# Design review: a nanobody against a LytTR family protein

The target is a LytTR family DNA-binding domain-containing protein from Cyclobacteriaceae.

Target sequence: MPVSKIYLLESVGNYVRVFYENQQPLLHKSLTYLEQKLPEDLFFRANRQYMFNLDFISQIEPYFNSTLLIVMKSGHKIDLSQRQSAKFREITGV

Starting nanobody, numbered sequentially along the chain: QVQLQESGGGLVQPGGSLRLSCAASGSVDSIRFNGWYRQPPGKQREWVATIFRDGIAVYADSVKGRFAISRDNAKNTVYLQMNDLKPEDTAVYYCNAVYSSALSWGQGTQVTVSS

Modelled complex:
């Protein structure tokens, strides 16, 4: 499974749902573990529940409390936490 | 490492246009995204625009509709097309390149909008 084609990672209980093409396999790992293993040039941690691939962004919108909303090409809408919104703005300028 | 060189700055009248270029050399395949920033006289550097690898662009409110960021992958060059320029657009413009292990800045190019 090419890592570059993974577009979204979702925490579901003790598993991570991996969004890859039309498949959503479950992996018995944490998002925190995967954050340390996956290329940081491809992925960004959005919050406790989501990590997304920067290459699959469709839109970036302002959201409540100075946070950011990421609209993925898949149609998923992912809220960045306040901390992660600040980090995202710092690296991208947005 | 990535080295960046800006060009295209100059003196222009209000309402005019300029196109800035940011040529990249070195490890260009590792670039995640590129940005343009500007530093007006006596002020802190401020963000202007960002372009992601897939071509999605985001702009500061002050330049939306007037500026366009683009990238030519064959030339490893990022552009900033600046239209309807105003005196408040006067600044040194810097490009950057962000990649996982490093961040590179150009040396800057002066844009002056004055009658």
């Amino acid at each position: 499974m090419p890592v570059s084609k993974i577009y979204l990672l979702e925490s579901v209980g003790n598993y991570v749902r991996v969004f890859y093409e039309n498949q959503q396999p479950l992996l018995h790992k944490s998002l925190t573990y995967l954050e340390q293993k996956l290329p940081e040039d491809l992925f960004f941690r959005a919050n406790r529940q989501y990590m997304f691939n920067l290459d699959f962004i469709s839109q970036i919108e302002p959201y409540f409390n100075s946070t950011l909303l990421i609209v993925m090409k898949s149609g998923h809408k992912i809220d960045l936490s306040q901390r992660q919104s600040a980090k995202f703005r710092e690296i991208t300028g947005v | 490492q990535v080295q960046l060189q800006e060009s295209g700055g100059g003196l222009v009248q209000p309402g005019g246009s300029l196109r800035l270029s940011c040529a990249a050399s070195g490890s260009v395949d590792s670039i995640r995204f590129n940005g343009w920033y500007r530093q007006p006289p006596g002020k802190q550097r401020e963000w202007v625009a960002t372009i992601f690898r897939d071509g999605i662009a985001v702009y500061a409110d002050s330049v939306k509709g007037r500026f366009a960021i683009s990238r030519d992958n064959a030339k490893n060059t990022v552009y900033l097309q600046m239209n309807d320029l105003k005196p408040e657009d006067t600044a040194v413009y810097y490009c950057n390149a962000v990649y996982s292990s490093a961040l590179s800045w150009g040396q800057g190019t002066q844009v002056t909008v004055s009658s």

Every structure and effect on binding described here comes from computation, with no experimental measurement behind it.

## CDR1, T50 and the CDR3 edge

The first mutant carries F33E in the nanobody's CDR1, where the phenylalanine rests against target I91 and T92. The swap is predicted to weaken binding greatly, and the starting sequence remains the working design. No reliable bound arrangement emerges, plausibly because a charged carboxylate is a poor partner for the nonpolar side chain of I91.

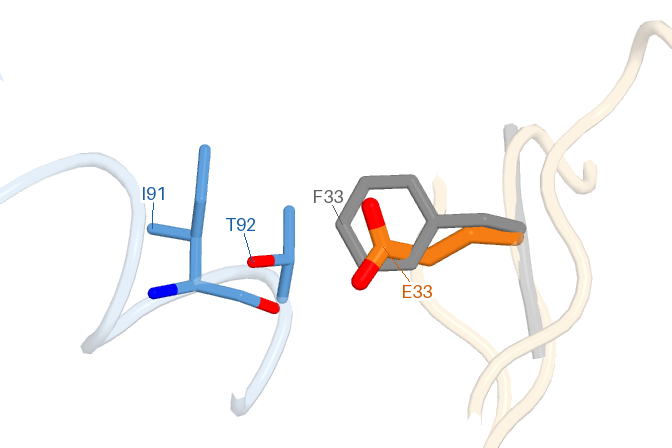
F33E overlaid on the earlier pose, with the old side chain in gray, the new one in orange, and target I91 and T92 in blue. These views use one predicted model apiece and draw its polar contacts as dashes; the text counts only contacts that most of the models share.

R32T and I56R come together. In CDR1, R32 lies against target D41 and hydrogen bonds to the backbone of E40 and D41, while I56 in CDR2 grazes target I57 and S58. The pair ranks far lower and is dropped. The mutant cannot be placed with confidence, and neither swap can be blamed alone.

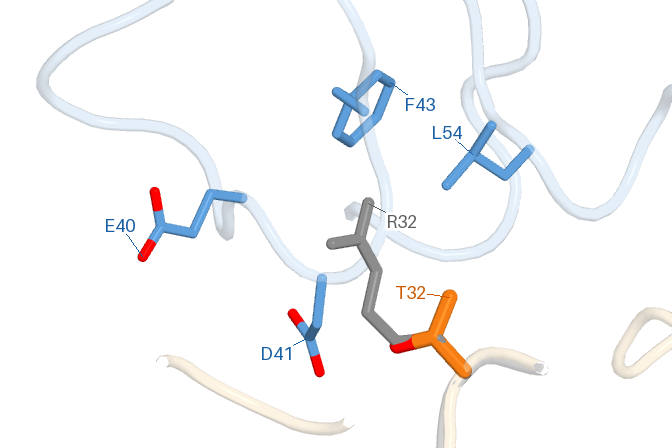
R32T overlaid on the earlier pose, with target E40, D41, F43 and L54.

S100A removes a hydroxyl from a CDR3 residue that brushes target E40 and D41. Predicted binding is essentially unchanged, so serine stays. Alanine keeps a faint contact with D41, while binder D54 and I56 settle against target D55 and S58, respectively. The hydroxyl appears to contribute little.

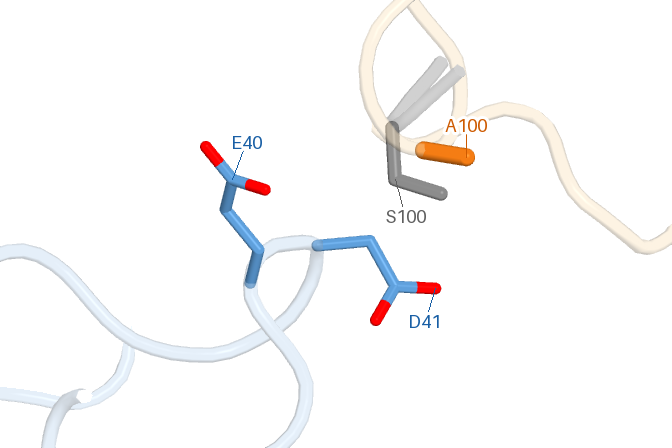
S100A beside target E40 and D41.

The next mutant combines R32S, at the contact with target E40 and D41, with T50D in CDR2, where threonine hydrogen bonds to the backbone of target T92. It is far inferior by the score and is set aside. There is no dependable pose to inspect. Aspartate may sit badly beside a backbone carbonyl, but its effect is entangled with the loss of arginine.

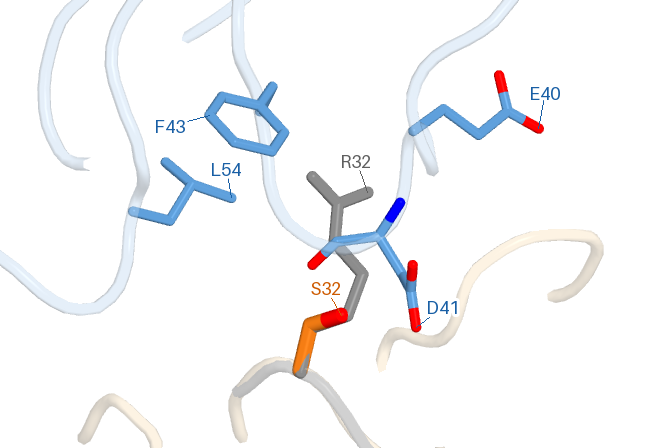
R32S overlaid on the earlier pose, with target E40, D41, F43 and L54.

T50I alone replaces the threonine bonded to target T92. Predicted binding is sharply reduced, and threonine is retained. Again the complex is too uncertain to read. Isoleucine is branched like threonine but larger and without a hydroxyl, so the position probably needs the hydrogen bond, the small size, or both.

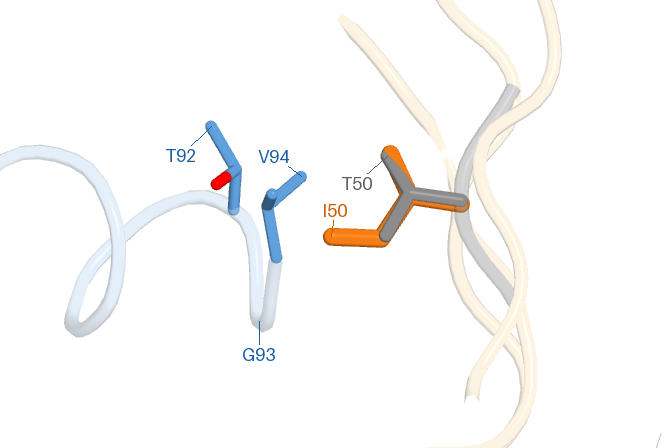
T50I overlaid on the earlier pose, with target T92, G93 and V94.

S100G and S101G strip the side chains from two CDR3 serines, the first lightly touching target E40 and D41 and the second making no lasting contact. The mutant ranks higher and becomes the working design. The G100 backbone now hydrogen bonds to target D41, and G101 just reaches E40 and D41, although binder R53 loses its salt bridge to target D55. Glycine's flexibility may let the loop approach more closely, with the credit belonging to the pair.

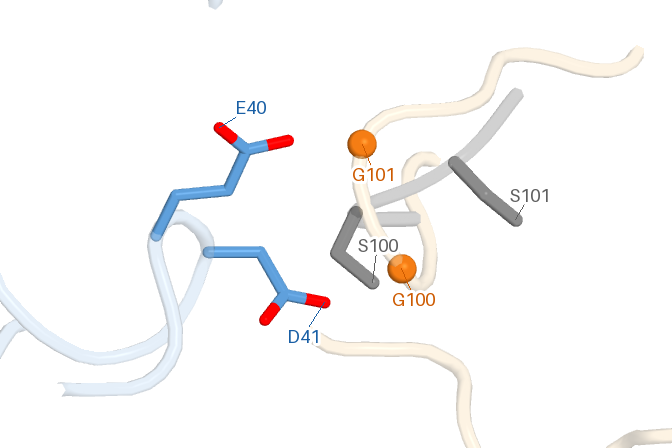
S100G and S101G beside target E40 and D41.

## The nonpolar patch around target L54 and I91

F33M and T50S alter the ring that now contacts target L54, I91 and T92, along with the threonine bonded to the T92 backbone. Together they are predicted to be very harmful, and neither is kept. No trustworthy pose results. Methionine is still nonpolar and serine still has a hydroxyl, which suggests that shape matters at one or both positions.

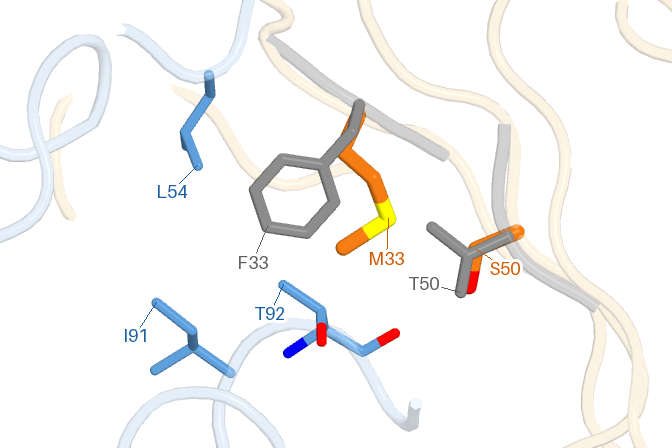
F33M and T50S overlaid on the earlier pose, with target L54, I91 and T92.

F33L replaces the same ring, this time alongside V98Y in CDR3, where valine only skims target I91. The pair is predicted to strengthen binding greatly, and both swaps join the working design. L33 makes only light contact with target I91 and T92, but Y98 spreads across D41, L54 and I91.

The framework also engages more: binder Y37 lies against target G93 and hydrogen bonds to its backbone, and binder W47 bonds to the backbone of target T92. Moving the aromatic bulk from position 33 to 98 may let the nanobody seat more closely, though neither swap is tested alone.

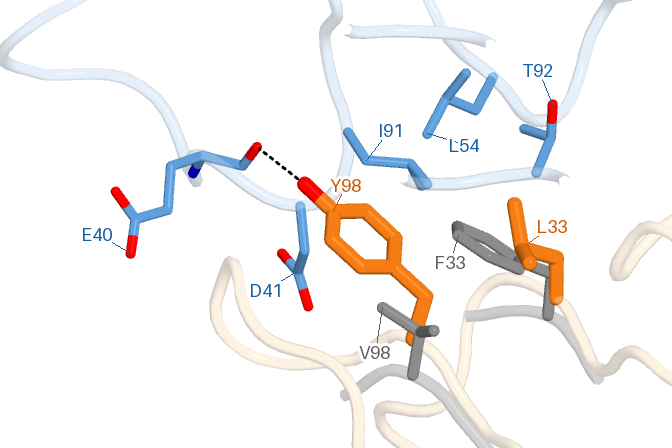
F33L and V98Y with target E40, D41, L54, I91 and T92.

## The loops facing target E40 and D41

Y99H and G101K change two peripheral CDR3 residues, with Y99 grazing target D41 and G101 grazing E40 and D41. The mutant ranks about level with the working design and is not adopted. K101 leans on target E40 and binder R32 gains a bond to the D41 backbone, but Y98 loses its packing on D41 and G100 its hydrogen bond. The gains and losses may offset each other.

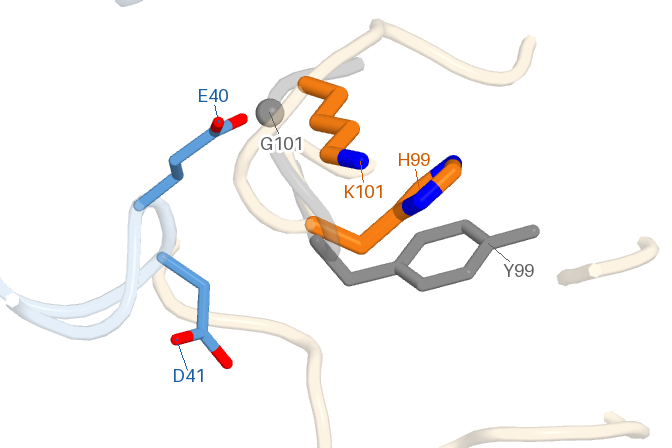
G101K and Y99H beside target E40 and D41.

R32N shortens an arginine that now contacts target D41 and L42 and forms salt bridges with D41 and D55. The swap is predicted to be harmless but offers no gain, so R32 stays. Asparagine rests against D41 and hydrogen bonds to its backbone, while binder R53 recovers its salt bridge to target D55. The charge at position 32 appears dispensable here, perhaps because R53 compensates.

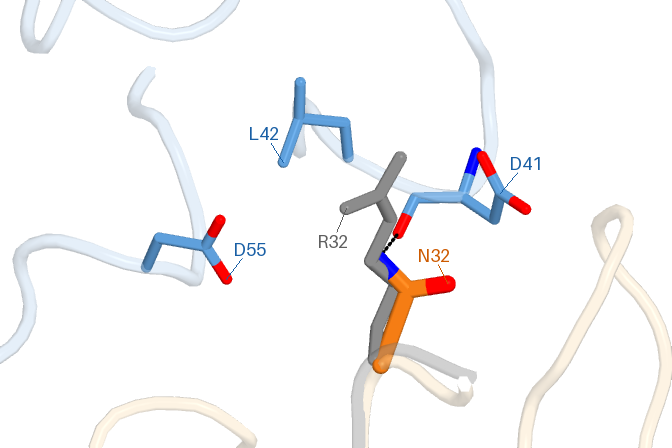
R32N with target D41, L42 and D55.

Y98D and G100Y replace the tyrosine covering target D41, L54 and I91 and the glycine whose backbone bonds to D41. Predicted binding is reduced, and the pair is discarded. D98 retains only the I91 contact, and Y100 lies against target E40 and D41. Binder R32 gives up its salt bridges for contacts with target F43 and L54. Lost nonpolar coverage and a negative charge near D41 are plausible costs, but Y100 may share responsibility.

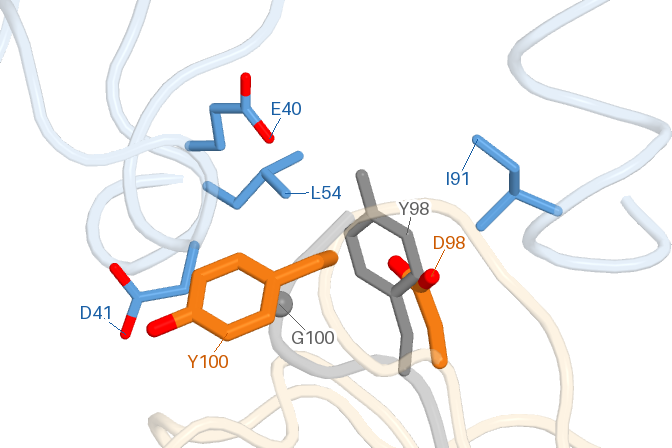
Y98D and G100Y with target E40, D41, L54 and I91.

R32Y is paired with I56S, changing the arginine that engages target D41, L42 and D55 and the isoleucine now resting on target I57. This mutant ranks far lower and is not carried forward. Y32 scarcely reaches D41, and S56 has no persistent contact. Elsewhere in CDR2, F52, R53 and D54 lose their packing on target F88, D55 and K73, respectively, although R53 gains a salt bridge to D55. Loosening two loops at once may account for the drop.

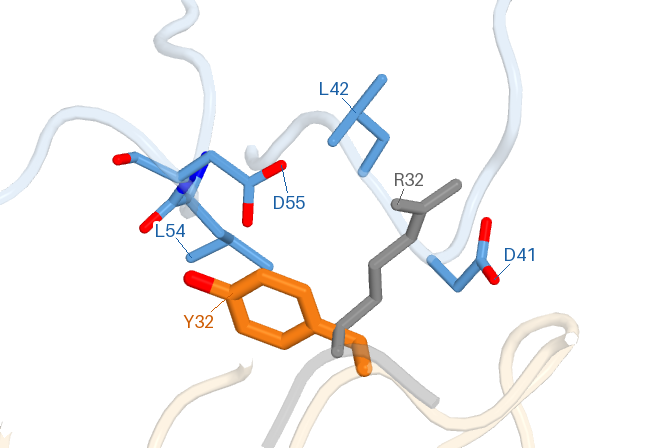
R32Y with target D41, L42, L54 and D55.

G100K puts a long, positive side chain on the residue whose backbone bonds to target D41. Predicted binding is about the same, and glycine remains. The hydrogen bond disappears, and lysine only brushes target E40 and D41. Placing a positive charge near these acids does not produce a salt bridge in the model, and the backbone bond does not seem essential.

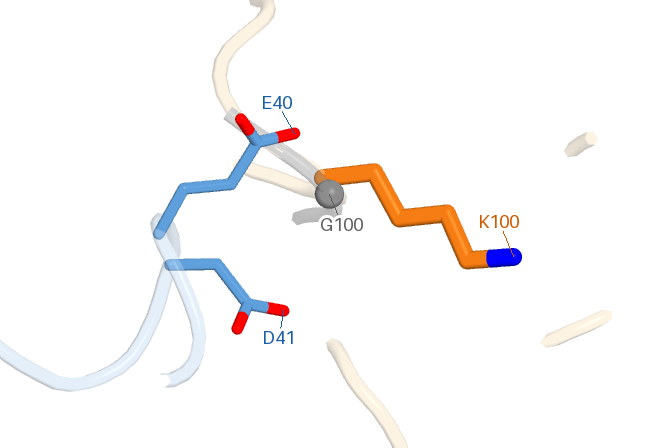
G100K beside target E40 and D41.

Y99P introduces a rigid proline where tyrosine has a glancing contact with target D41. The swap is predicted to be neutral and is left out. Proline touches D41 just as lightly. Binder Y98 and G100 lose their respective packing and hydrogen bond with D41, but the G101 backbone bonds to target E40, and binder L33 and L103 close onto target I91. CDR3 seems to have several comparable ways to sit.

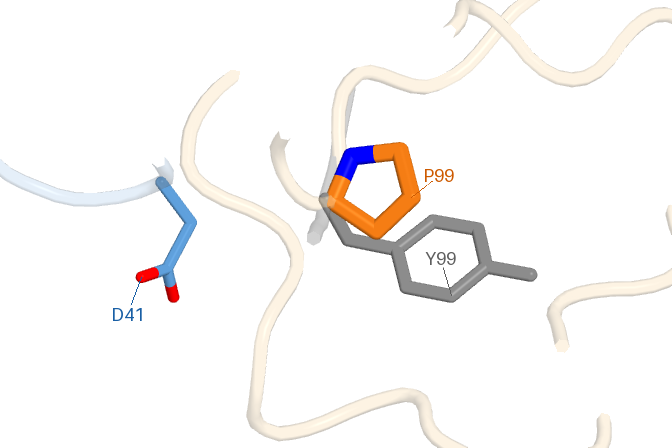
Y99P beside target D41.

Y99R and G100S change the same tyrosine and its neighboring glycine, both facing target D41. The score hardly distinguishes this mutant from the working design, which stands. R99 remains at the fringe of D41, and S100 preserves the backbone hydrogen bond. In this setting, that bond evidently does not require glycine at position 100.

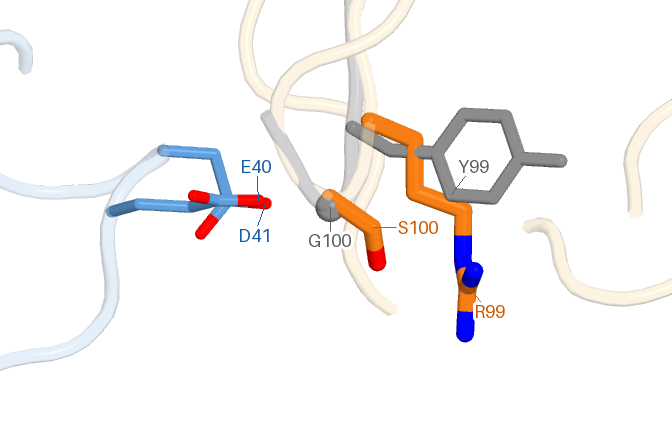
G100S and Y99R beside target E40 and D41.

Y98K alone replaces the ring spanning target D41, L54 and I91. It is predicted to weaken binding severely, so tyrosine stays. Lysine holds only I91, and the framework loses both Y37's contacts with target G93 and W47's bond to target T92. Since the mutants with either charge at position 98 rank lower, the site likely favors a broad, uncharged ring, which may also help position the framework.

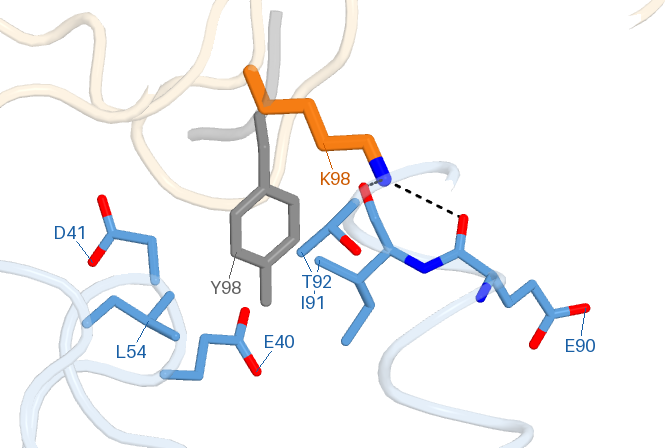
Y98K with target E40, D41, L54, E90, I91 and T92.

## CDR2 and its neighbors around target D55 and I57

F52W enlarges the CDR2 ring nestled among target I57, I60, F88 and T92. The mutant is inferior by the score, and phenylalanine is kept. Tryptophan maintains contact with I57, I60 and T92 but not F88, and binder R53, D54 and I56 lose their packing on target D55, K73 and I57. The larger ring probably fits this hydrophobic site less well and disturbs the surrounding loop.

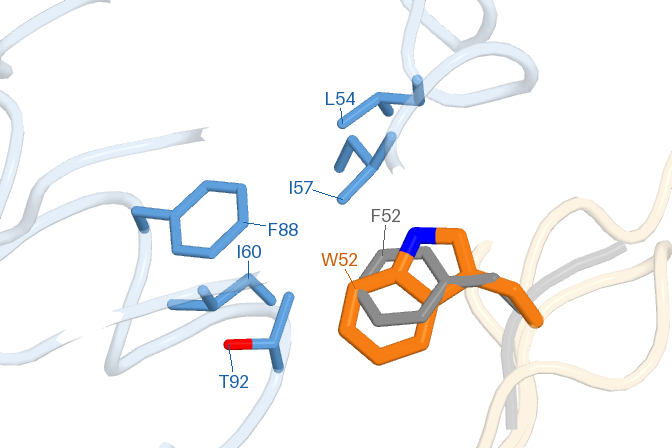
F52W with target L54, I57, I60, F88 and T92.

R32Y now appears alone, replacing the arginine at target D41, L42 and D55. Predicted binding is effectively unchanged, and the working design keeps R32. Tyrosine lies against D41 and L42, and binder R53 again forms a salt bridge with target D55.

The large drop with R32Y and I56S therefore points to I56S, alone or in combination. Binder F52, R53 and D54 lose the same packing here as in that double mutant, so those losses alone do not explain a lower rank.

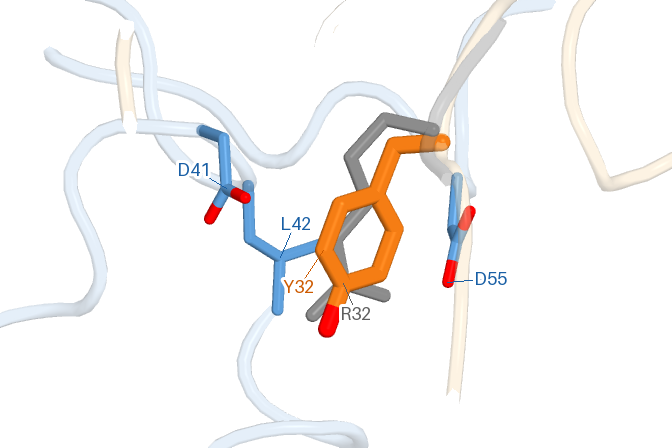
R32Y with target D41, L42 and D55.

D54N removes the charge from a CDR2 aspartate that touches target D55 and K73 and forms a salt bridge with K73. The swap is predicted to be helpful and enters the working design. Asparagine stays against both residues and hydrogen bonds to the backbone of target D55 and I57. The K73 salt bridge is gone, as are binder R32's bridge to target D55 and binder I56's packing on target I57. The likely advantage is that an amide can donate hydrogen bonds, which a carboxylate cannot, while avoiding repulsion from D55.

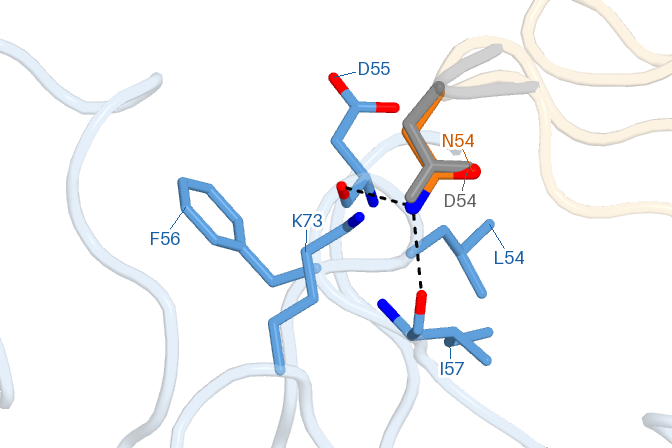
D54N with target L54, D55, F56, I57 and K73.

## The interface as a whole

The best design overall carries F33L, D54N, V98Y, S100G and S101G. It ranks far higher than the starting nanobody, and its interface is predicted with confidence.

Final sequence: QVQLQESGGGLVQPGGSLRLSCAASGSVDSIRLNGWYRQPPGKQREWVATIFRNGIAVYADSVKGRFAISRDNAKNTVYLQMNDLKPEDTAVYYCNAYYGGALSWGQGTQVTVSS

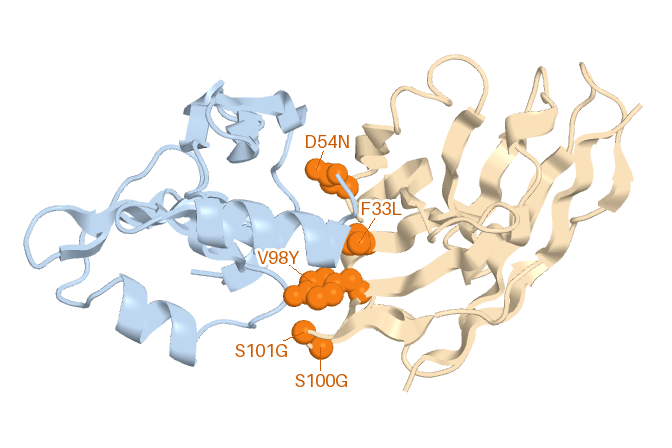
The final complex, with the target in pale blue, the nanobody in pale orange, and side chains that differ from the start as orange spheres.

The predictions favor a binder with two aromatic anchors: phenylalanine at 52 among target I57, I60, F88 and T92, and tyrosine at 98 across target D41 and I91, accompanied by leucine at 33. Around them, they favor neutral side chains that hydrogen bond to the target's backbone. Binder T50 and W47 bond to target T92, binder Y37 to target G93, and binder N54 to target D55 and I57. Isoleucine at 56 also appears worth preserving, though the evidence comes from paired swaps.

The loops facing target E40 and D41 allow more freedom. Glycines at binder 100 and 101 are favored over the original serines, but positions 99 to 101 accept several alternatives, and added positive charge there brings no predicted gain. Once L33 and Y98 are present, position 32 accepts asparagine or tyrosine about as well as arginine.

The predictions argue against glutamate at 33, a charged replacement for Y98, a larger ring at 52, and replacing T50 or I56. Although the target offers several acidic residues, the models reward close nonpolar fit and backbone hydrogen bonding more consistently than salt bridges.